# A nanobody against a Peronosporaceae saccharopine dehydrogenase domain

A valine on a surface loop is the landmark of this site, a nonpolar knob near a short helix and several acidic side chains. It belongs to the target, a saccharopine dehydrogenase NADP binding domain-containing protein from Peronosporaceae. All structures and outcomes here are predicted by a model, and none comes from an experiment.

Target sequence: MPSTRNVTDKRFDVVVYGATGFTGSLVARYVAAESESAVGNPSAIKWALAARSATKLTQVKEQLKTELPEVDPALIDAIPVVVADSSNEESLVQMVQQTKVVVSLVGPYKLYGELLIKACAENGGALL

Starting nanobody (VHH): QVQLQESGGGLVQPGGSLRLSCAASGSSGILDLMGWYRQPPGKQREWVATIGSSGRTNYADSVKGRFAISRDNAKNTVYLQMNDLKPEDTAVYYCNARSSDVDSWGQGTQVTVSS

Computed backbone of the complex, before any changes:
């Protein structure tokens, strides 16, 4: 299994899980602006997109390119990715261990959020 | 695994020009984004310019019109043509390359603009 990180030395500050549709495009637009002006700054926010499979991550990125034609598609392609499935607790634990905060856009939260909430509580992650 | 090597820095008078190069090795594919960043003495690293794999460019306002970024995808190399250099352009210039699984930095090349 991949190694874990403690909360203060996590790979990312924020992971956006289930970034599709209008809300996902707003997040990607914010990150694209940060990527052009703040990359390499030690205080810059480190973030990733997460979805249940590599195929889903490709689909998310392609939809973001369609929704944000003004953004260089190379910036979207370069966004770091994490694979995590809401029905696979180990994958959720591995995602939470890589980030300080998870922003979950996956619904319905009553059905799929329980494992993510548990993973966040047990591994020092904040859930929004 | 991606390693970046900058070159082309040096000492130049105000108004002069320099061309920086950065070669990437160890990549199995095209790097989605390459860019130049600089760290002035005693300051944090700041963005200068980025270029995507398609050739689309973006520049910080402080260098727009004076600097030109380009890339050769076959060589995985990015260049920065710096014209009309000013003392405030003095910095260590770093190359960065990114993809979904790469975020690599070079060791930097010194640019000094002084009379």
């Amino acid at each position: 299994m991949p190694s874990t990180r403690n909360v203060t030395d996590k790979r990312f500050d924020v992971v956006v899980y289930g970034a599709t549709g209008f809300t996902g495009s707003l997040v990607a637009r914010y990150v694209a602006a940060e990527s052009e002006s703040a990359v390499g700054n030690p205080s810059a926010i480190k973030w990733a997109l997460a979805a249940r499979s590599a195929t889903k991550l490709t689909q998310v990125k392609e939809q973001l390119k369609t929704e944000l034609p003004e953004v260089d598609p190379a910036l979207i392609d370069a966004i770091p990715v994490v694979v995590a499935d809401s029905s696979n607790e180990e994958s959720l634990v591995q995602m939470v261990q890589q980030t300080k905060v998870v922003v979950s856009l996956v619904g319905p939260y009553k059905l799929y959020g329980e494992l993510l909430i548990k993973a966040c509580a047990e591994n020092g992650g904040a859930l929004l | 695994q991606v390693q970046l090597q900058e070159s082309g820095g040096g000492l130049v008078q105000p108004g002069g020009s320099l061309r920086l190069s950065c070669a990437a090795s160890g990549s199995s594919g095209i790097l989605d984004l390459m860019g130049w960043y600089r760290q002035p003495p005693g300051k944090q690293r700041e963005w200068v310019a980025t270029i995507g794999s398609s050739g689309r460019t973006n520049y910080a306002d402080s260098v727009k019109g004076r600097f030109a970024i380009s890339r050769d995808n076959a060589k995985n190399t990015v260049y920065l043509q710096m014209n009309d250099l000013k003392p405030e352009d003095t910095a260590v210039y770093y190359c960065n390359a990114r993809s979904s699984d790469v975020d690599s930095w070079g060791q930097g090349t010194q640019v000094t603009v002084s009379s």

Numbering runs sequentially along each chain and follows no antibody scheme. At the start, the landmark Val39 rests against the binder's Tyr37, Arg98 and Trp105, while binder Trp47 lies on target Glu36 and Ser37. In CDR1, Asp32 and Leu33 cover the target helix from Ala74 to Ala78, and Arg56 in CDR2 reaches the loop before it. Each variant is made from the best design so far, the incumbent, and compared with it.

## The CDRs and framework around the helix and loops

The first mutation, G52R, replaces a CDR2 glycine that grazes target Asp72 and Ala74. The variant scores far below the incumbent and has no reliable predicted placement. Although arginine could complement Asp72, there is probably too little room for it here.

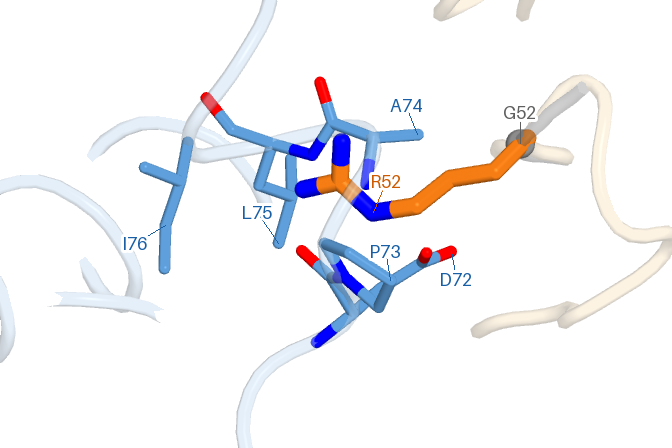
G52R overlaid on the incumbent's pose near target Asp72 and Ala74, with the old residue in gray, the new side chain in orange and target residues in blue. These views use one predicted model apiece and draw its polar contacts as dashes; the discussion ignores those that don't recur across predictions.

S100G removes the side chain of a CDR3 serine in light contact with target Lys61 and the stretch from Asp77 to Val81. It underperforms badly in silico, and the model cannot settle on a complex. Glycine may leave the loop too flexible to hold its shape against the target.

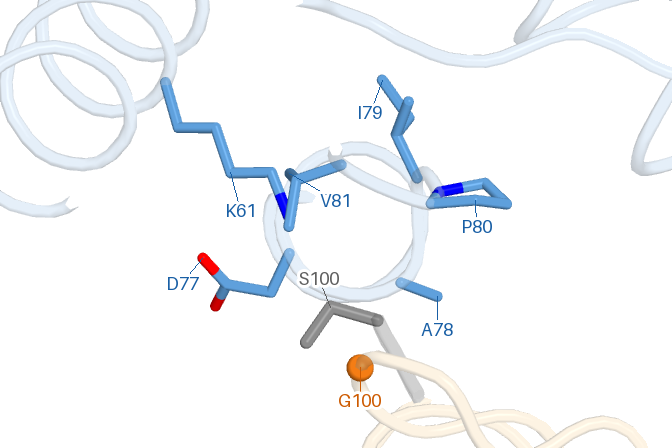
S100G overlaid on the incumbent's pose, with target Lys61 and Asp77 through Val81.

At the base of CDR3, Asn96 just reaches target Val39, and N96I makes it nonpolar. The result scores far below the incumbent, with no dependable binding mode. Isoleucine suits a valine partner in principle, so the asparagine may matter more for supporting the binder's own loop.

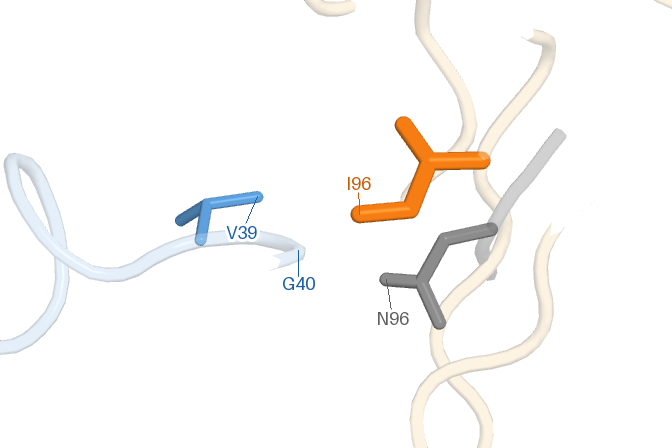
N96I beside target Val39 and Gly40.

R56Y and S100H come together. Binder Arg56 hydrogen-bonds to the backbone of target Glu70 and lies against Asp72, while Ser100 skims the end of the helix. The pair underperforms by a wide margin in silico, leaving the nanobody's position uncertain. Losing a positive charge beside an acidic loop is a plausible cause, though the histidine could also contribute.

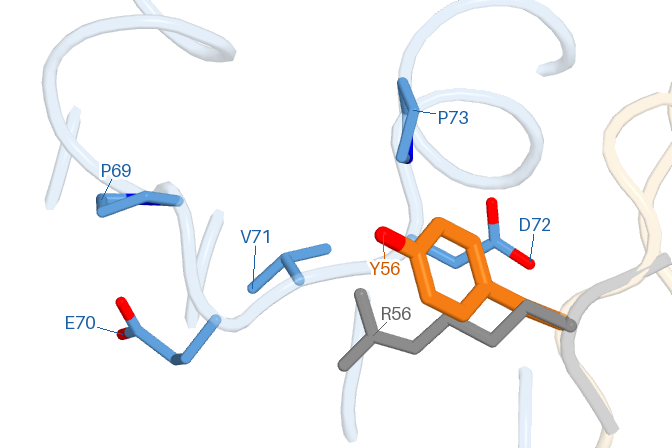
R56Y overlaid on the incumbent's pose, along the target loop containing Glu70 and Asp72.

The next variant combines D32E with S99F. Binder Asp32 sits against target Ala78 and the similarly charged Asp77, and Ser99 in CDR3 brushes Ala78. This design scores far below the incumbent and yields no trustworthy complex. Glutamate keeps the charge conflict on a longer side chain, and phenylalanine may crowd the helix, but their effects cannot be separated.

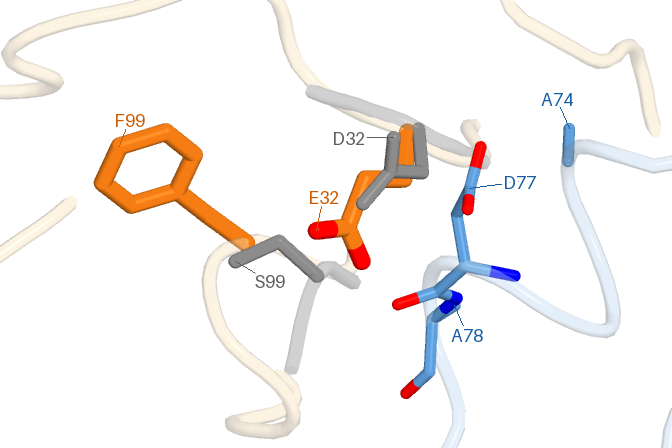
D32E and S99F overlaid on the incumbent's pose, facing target Ala74, Asp77 and Ala78.

R56F with S99Y puts aromatic rings in place of the arginine on target Glu70 and Asp72 and the serine near Ala78. In silico, it underperforms severely, and no clear docking emerges. Phenylalanine cannot supply the arginine's side-chain hydrogen bond, and tyrosine may be too large for its position. Either could account for the loss.

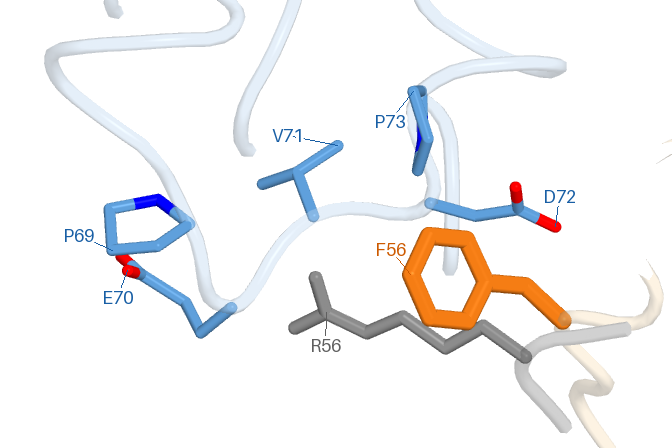
R56F beside the target loop from Pro69 to Pro73.

L33P and S99V change the CDR1 leucine resting on target Ala74 and Leu75, along with the serine at the edge of Ala78. The variant scores far below the incumbent and cannot be placed with confidence. Proline may both distort CDR1 and remove nonpolar contact, although a cost from the branched valine remains possible.

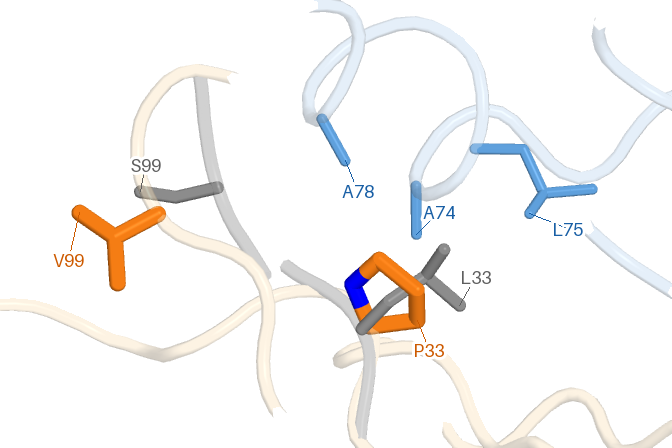
L33P and S99V overlaid on the incumbent's pose, with target Ala74, Leu75 and Ala78.

## CDR1 opposite target Asp77

D32S, made alone, neutralizes the binder aspartate that lies against target Asp77 and Ala78. It scores below the incumbent. Serine keeps both contacts, but the nanobody shifts: its Trp47 trades target Glu36 for Val39, and its Trp105 loses Val39. Removing the like charge is evidently not enough, perhaps because a smaller residue seats CDR1 differently.

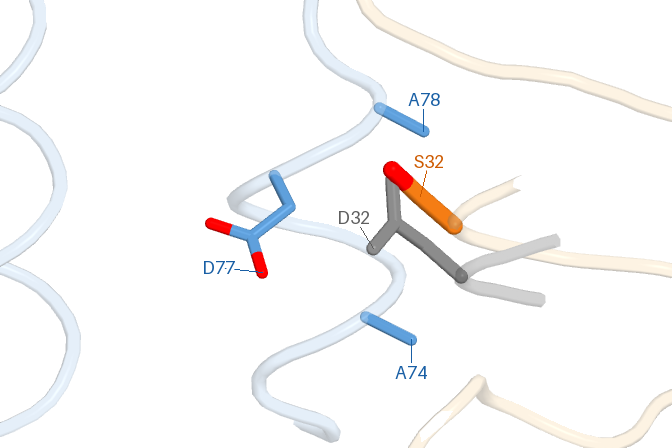
D32S facing target Ala74, Asp77 and Ala78.

D32H puts a ring at the same contact with target Asp77 and Ala78. This variant scores about level with the incumbent, so the starting design stays. Histidine keeps those neighbors and also reaches Ala74. Binder position 32 appears not to need a negative charge, and its fit against the helix may matter more.

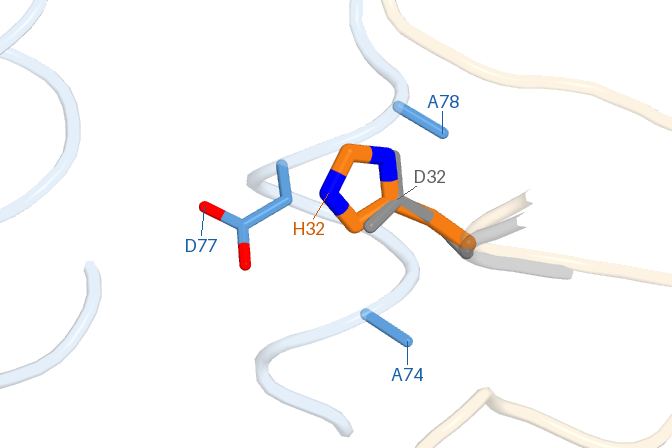
D32H against target Ala74, Asp77 and Ala78.

## The Val81 strand and the CDR2 edge

S54G and D101L alter separate loops. Ser54 in CDR2 grazes target Asp72, and Asp101 in CDR3 has no consistent partner on the target. The variant outperforms the incumbent in silico, and both mutations carry forward.

Gly54 makes no lasting contact, and Leu101 lightly meets target Arg11 and Val81. Elsewhere, binder Arg56 gains a salt bridge to Glu36, Trp47 moves from Glu36 onto Val39 and Gly40, and Trp105 leaves Val39. The benefit may come from this resettling of the interface, and neither mutation can take sole credit.

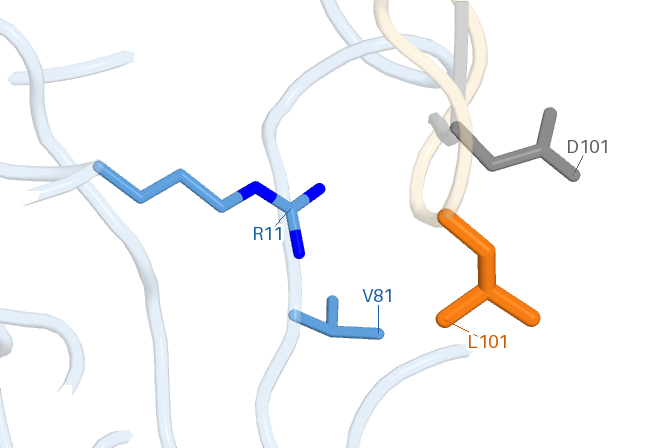
D101L near target Arg11 and Val81.

On the new incumbent, S99R and L101Y enlarge CDR3 residues that make only glancing contact, Ser99 with target Asp77 and Ala78, and Leu101 with Arg11 and Val81. The combination scores far below it, with no convincing placement. Arginine might have paired with Asp77, but one or both larger side chains probably fit poorly.

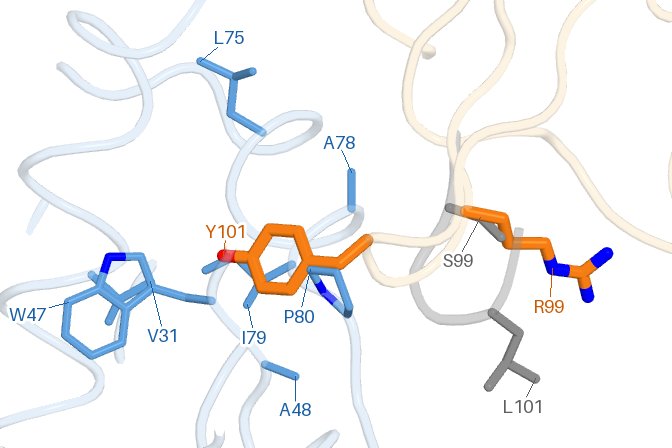
S99R and L101Y overlaid on the incumbent's pose, with target residues including Leu75, Ala78, Ile79 and Pro80.

T50D is paired with R98K. In the incumbent, Thr50 of CDR2 brushes target Val39, and Arg98 of CDR3 now only skims Ala78. This variant underperforms heavily in silico, and its binding mode is unresolved. A carboxylate beside nonpolar Val39 may be costly, or lysine may fail to replace arginine's support of the loop.

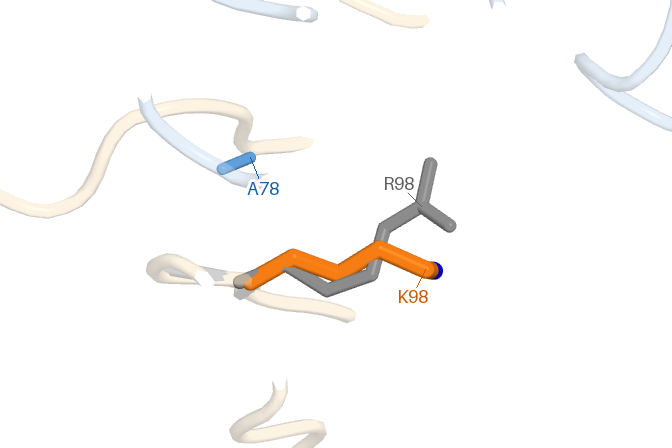
R98K overlaid on the incumbent's pose near target Ala78.

S100R and L101Y both face the target strand. Binder Ser100 now lies against Val81 and shares a backbone-to-backbone hydrogen bond with it, while Leu101 lightly touches Arg11 and Val81. The variant scores far below the incumbent.

Both new side chains contact Val81, and Arg100 hydrogen-bonds to target Thr58. However, the arginine also approaches positively charged Lys61, and binder Leu33 loses Ala74. Repulsion and poorer seating on the helix may outweigh the added contacts, though each mutation's share is unknown.

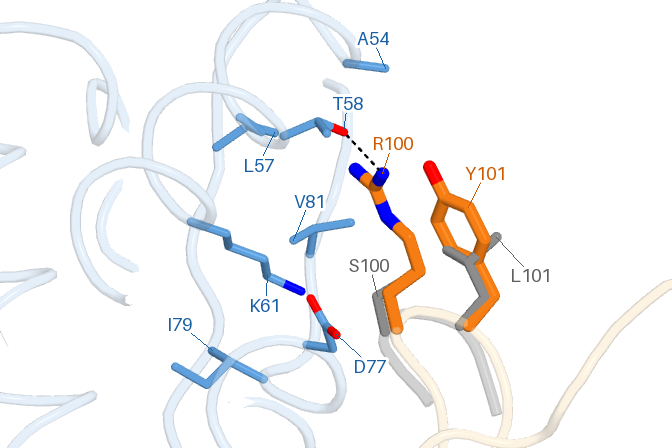
S100R and L101Y among target Thr58, Lys61 and Val81.

G54S restores the original CDR2 serine, and D103N accompanies it in CDR3. Neither Gly54 nor Asp103 has a steady target contact. In silico, the pair greatly underperforms the incumbent. Ser54 grazes target Asp72 and Asn103 finds no partner, yet binder Leu33 loses Ala74 and Ser100 loses its hold on Val81, hydrogen bond included. Contacts at the mutated positions do not explain this, so an indirect effect on loop shape is possible.

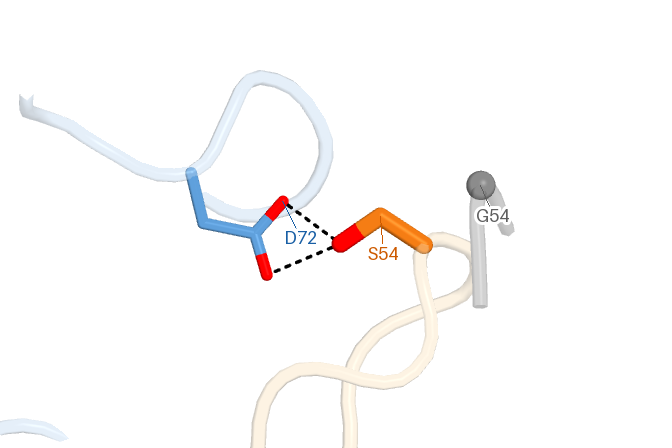
G54S next to target Asp72.

S53E adds a negative charge where a CDR2 serine just reaches target Ala74. It scores below the incumbent. Glu53 lies near target Asp77, and binder Arg56 loses its salt bridge to Glu36. Binder Trp47 slips from Val39 and Gly40 back to Glu36, while Tyr37 and Arg98 return to Val39. Repulsion from Asp77 probably nudges the nanobody toward its starting arrangement.

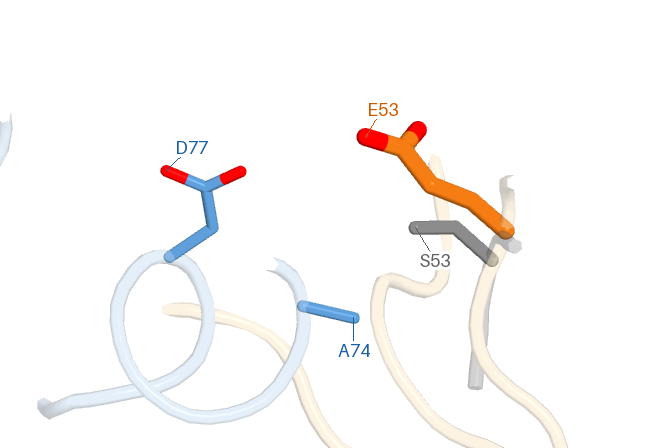
S53E near target Ala74 and Asp77.

## The surface between Val39 and Leu75

N58R lengthens and charges a CDR2 residue that makes only faint contact with target Glu36. The variant scores above the incumbent and takes its place. Arg58 forms salt bridges with target Glu36 and Asp72 and lies against Val39, Asp72 and Leu75. Arginine seems well matched to this mixed surface: its charged tip can link acids from separate parts of the target chain, while its hydrocarbon stem can cover nonpolar neighbors.

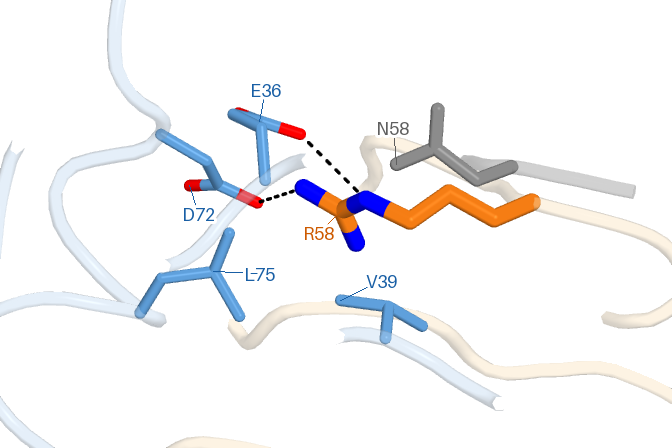
N58R among target Glu36, Val39, Asp72 and Leu75.

L33F enlarges the CDR1 leucine, which now nestles against target Ala74, Leu75 and Ala78. It underperforms the incumbent in silico. Phe33 keeps Leu75 and reaches Val39 but gives up the alanines, and binder Arg58 loses its close packing with Asp72 and Leu75. The ring likely fits the helix less well and intrudes on the arginine's space.

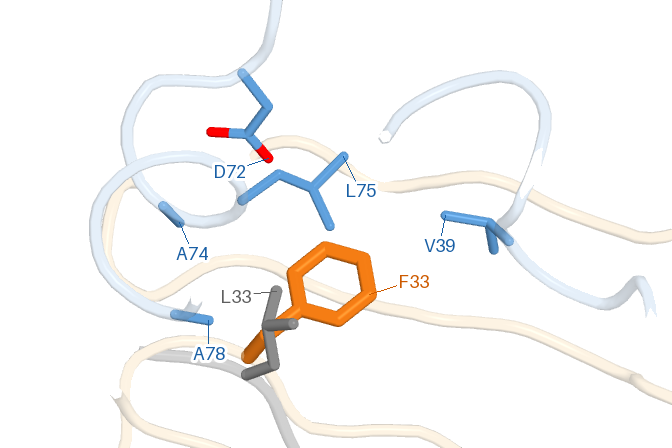
L33F with target Val39, Asp72, Ala74, Leu75 and Ala78.

L33K puts a flexible, positively charged side chain in place of the same leucine on target Ala74, Leu75 and Ala78. It scores far below the incumbent, and the model finds no reliable complex. Despite the acids nearby, this patch is nonpolar, and burying a charge on it is probably costly.

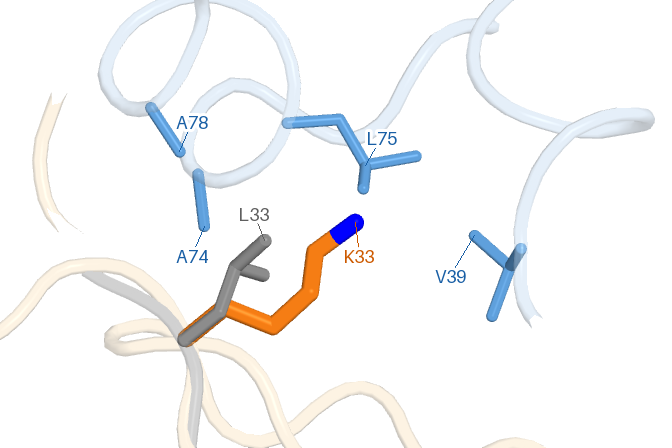
L33K overlaid on the incumbent's pose, with target Val39, Ala74, Leu75 and Ala78.

## The whole interface

The best design overall carries S54G, N58R and D101L. It scores far above the starting nanobody, and its interface is predicted with confidence.

Final sequence: QVQLQESGGGLVQPGGSLRLSCAASGSSGILDLMGWYRQPPGKQREWVATIGSGGRTRYADSVKGRFAISRDNAKNTVYLQMNDLKPEDTAVYYCNARSSLVDSWGQGTQVTVSS

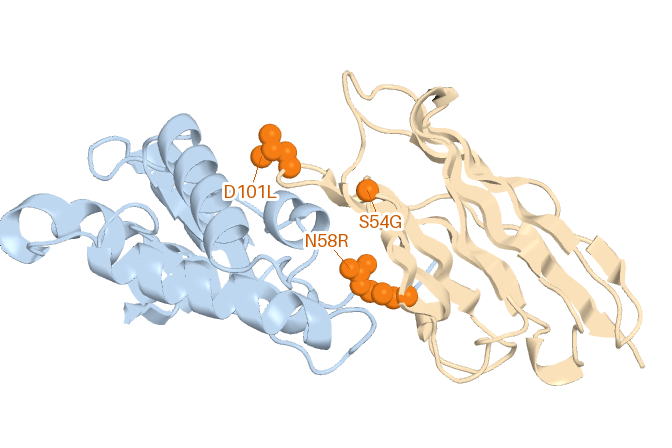
The final complex, with the target in pale blue, the binder in pale orange and the side chains that differ from the start as orange spheres.

The predictions favor a binder that covers the target's nonpolar patches and brings arginines to Glu36 and Asp72. Binder Arg58 bridges those acids and is the only improvement traced to a single mutation. Arg56 pairs with Glu36 and hydrogen-bonds to the Glu70 backbone. Leucine is preferred at position 33, against target Ala74, Leu75 and Ala78, and the aromatic Trp47, never mutated here, covers Val39 and Gly40. Serine at position 100 holds the backbone against target Val81. Position 32 accepts aspartate or histidine in the starting design, and Gly54 and Leu101 are best kept as a pair.

The predictions disfavor an acid at binder position 53, a ring or lysine at 33, serine at 32, arginine at 52, isoleucine at 96 and glycine at 100. Aromatics at 56 or 101 and larger residues at 99 or 100 also look risky, though they appear only alongside other mutations. Positive charge is favored where it can reach target Glu36 and Asp72 without crowding, and is best kept away from Lys61 and the helix's alanine patch.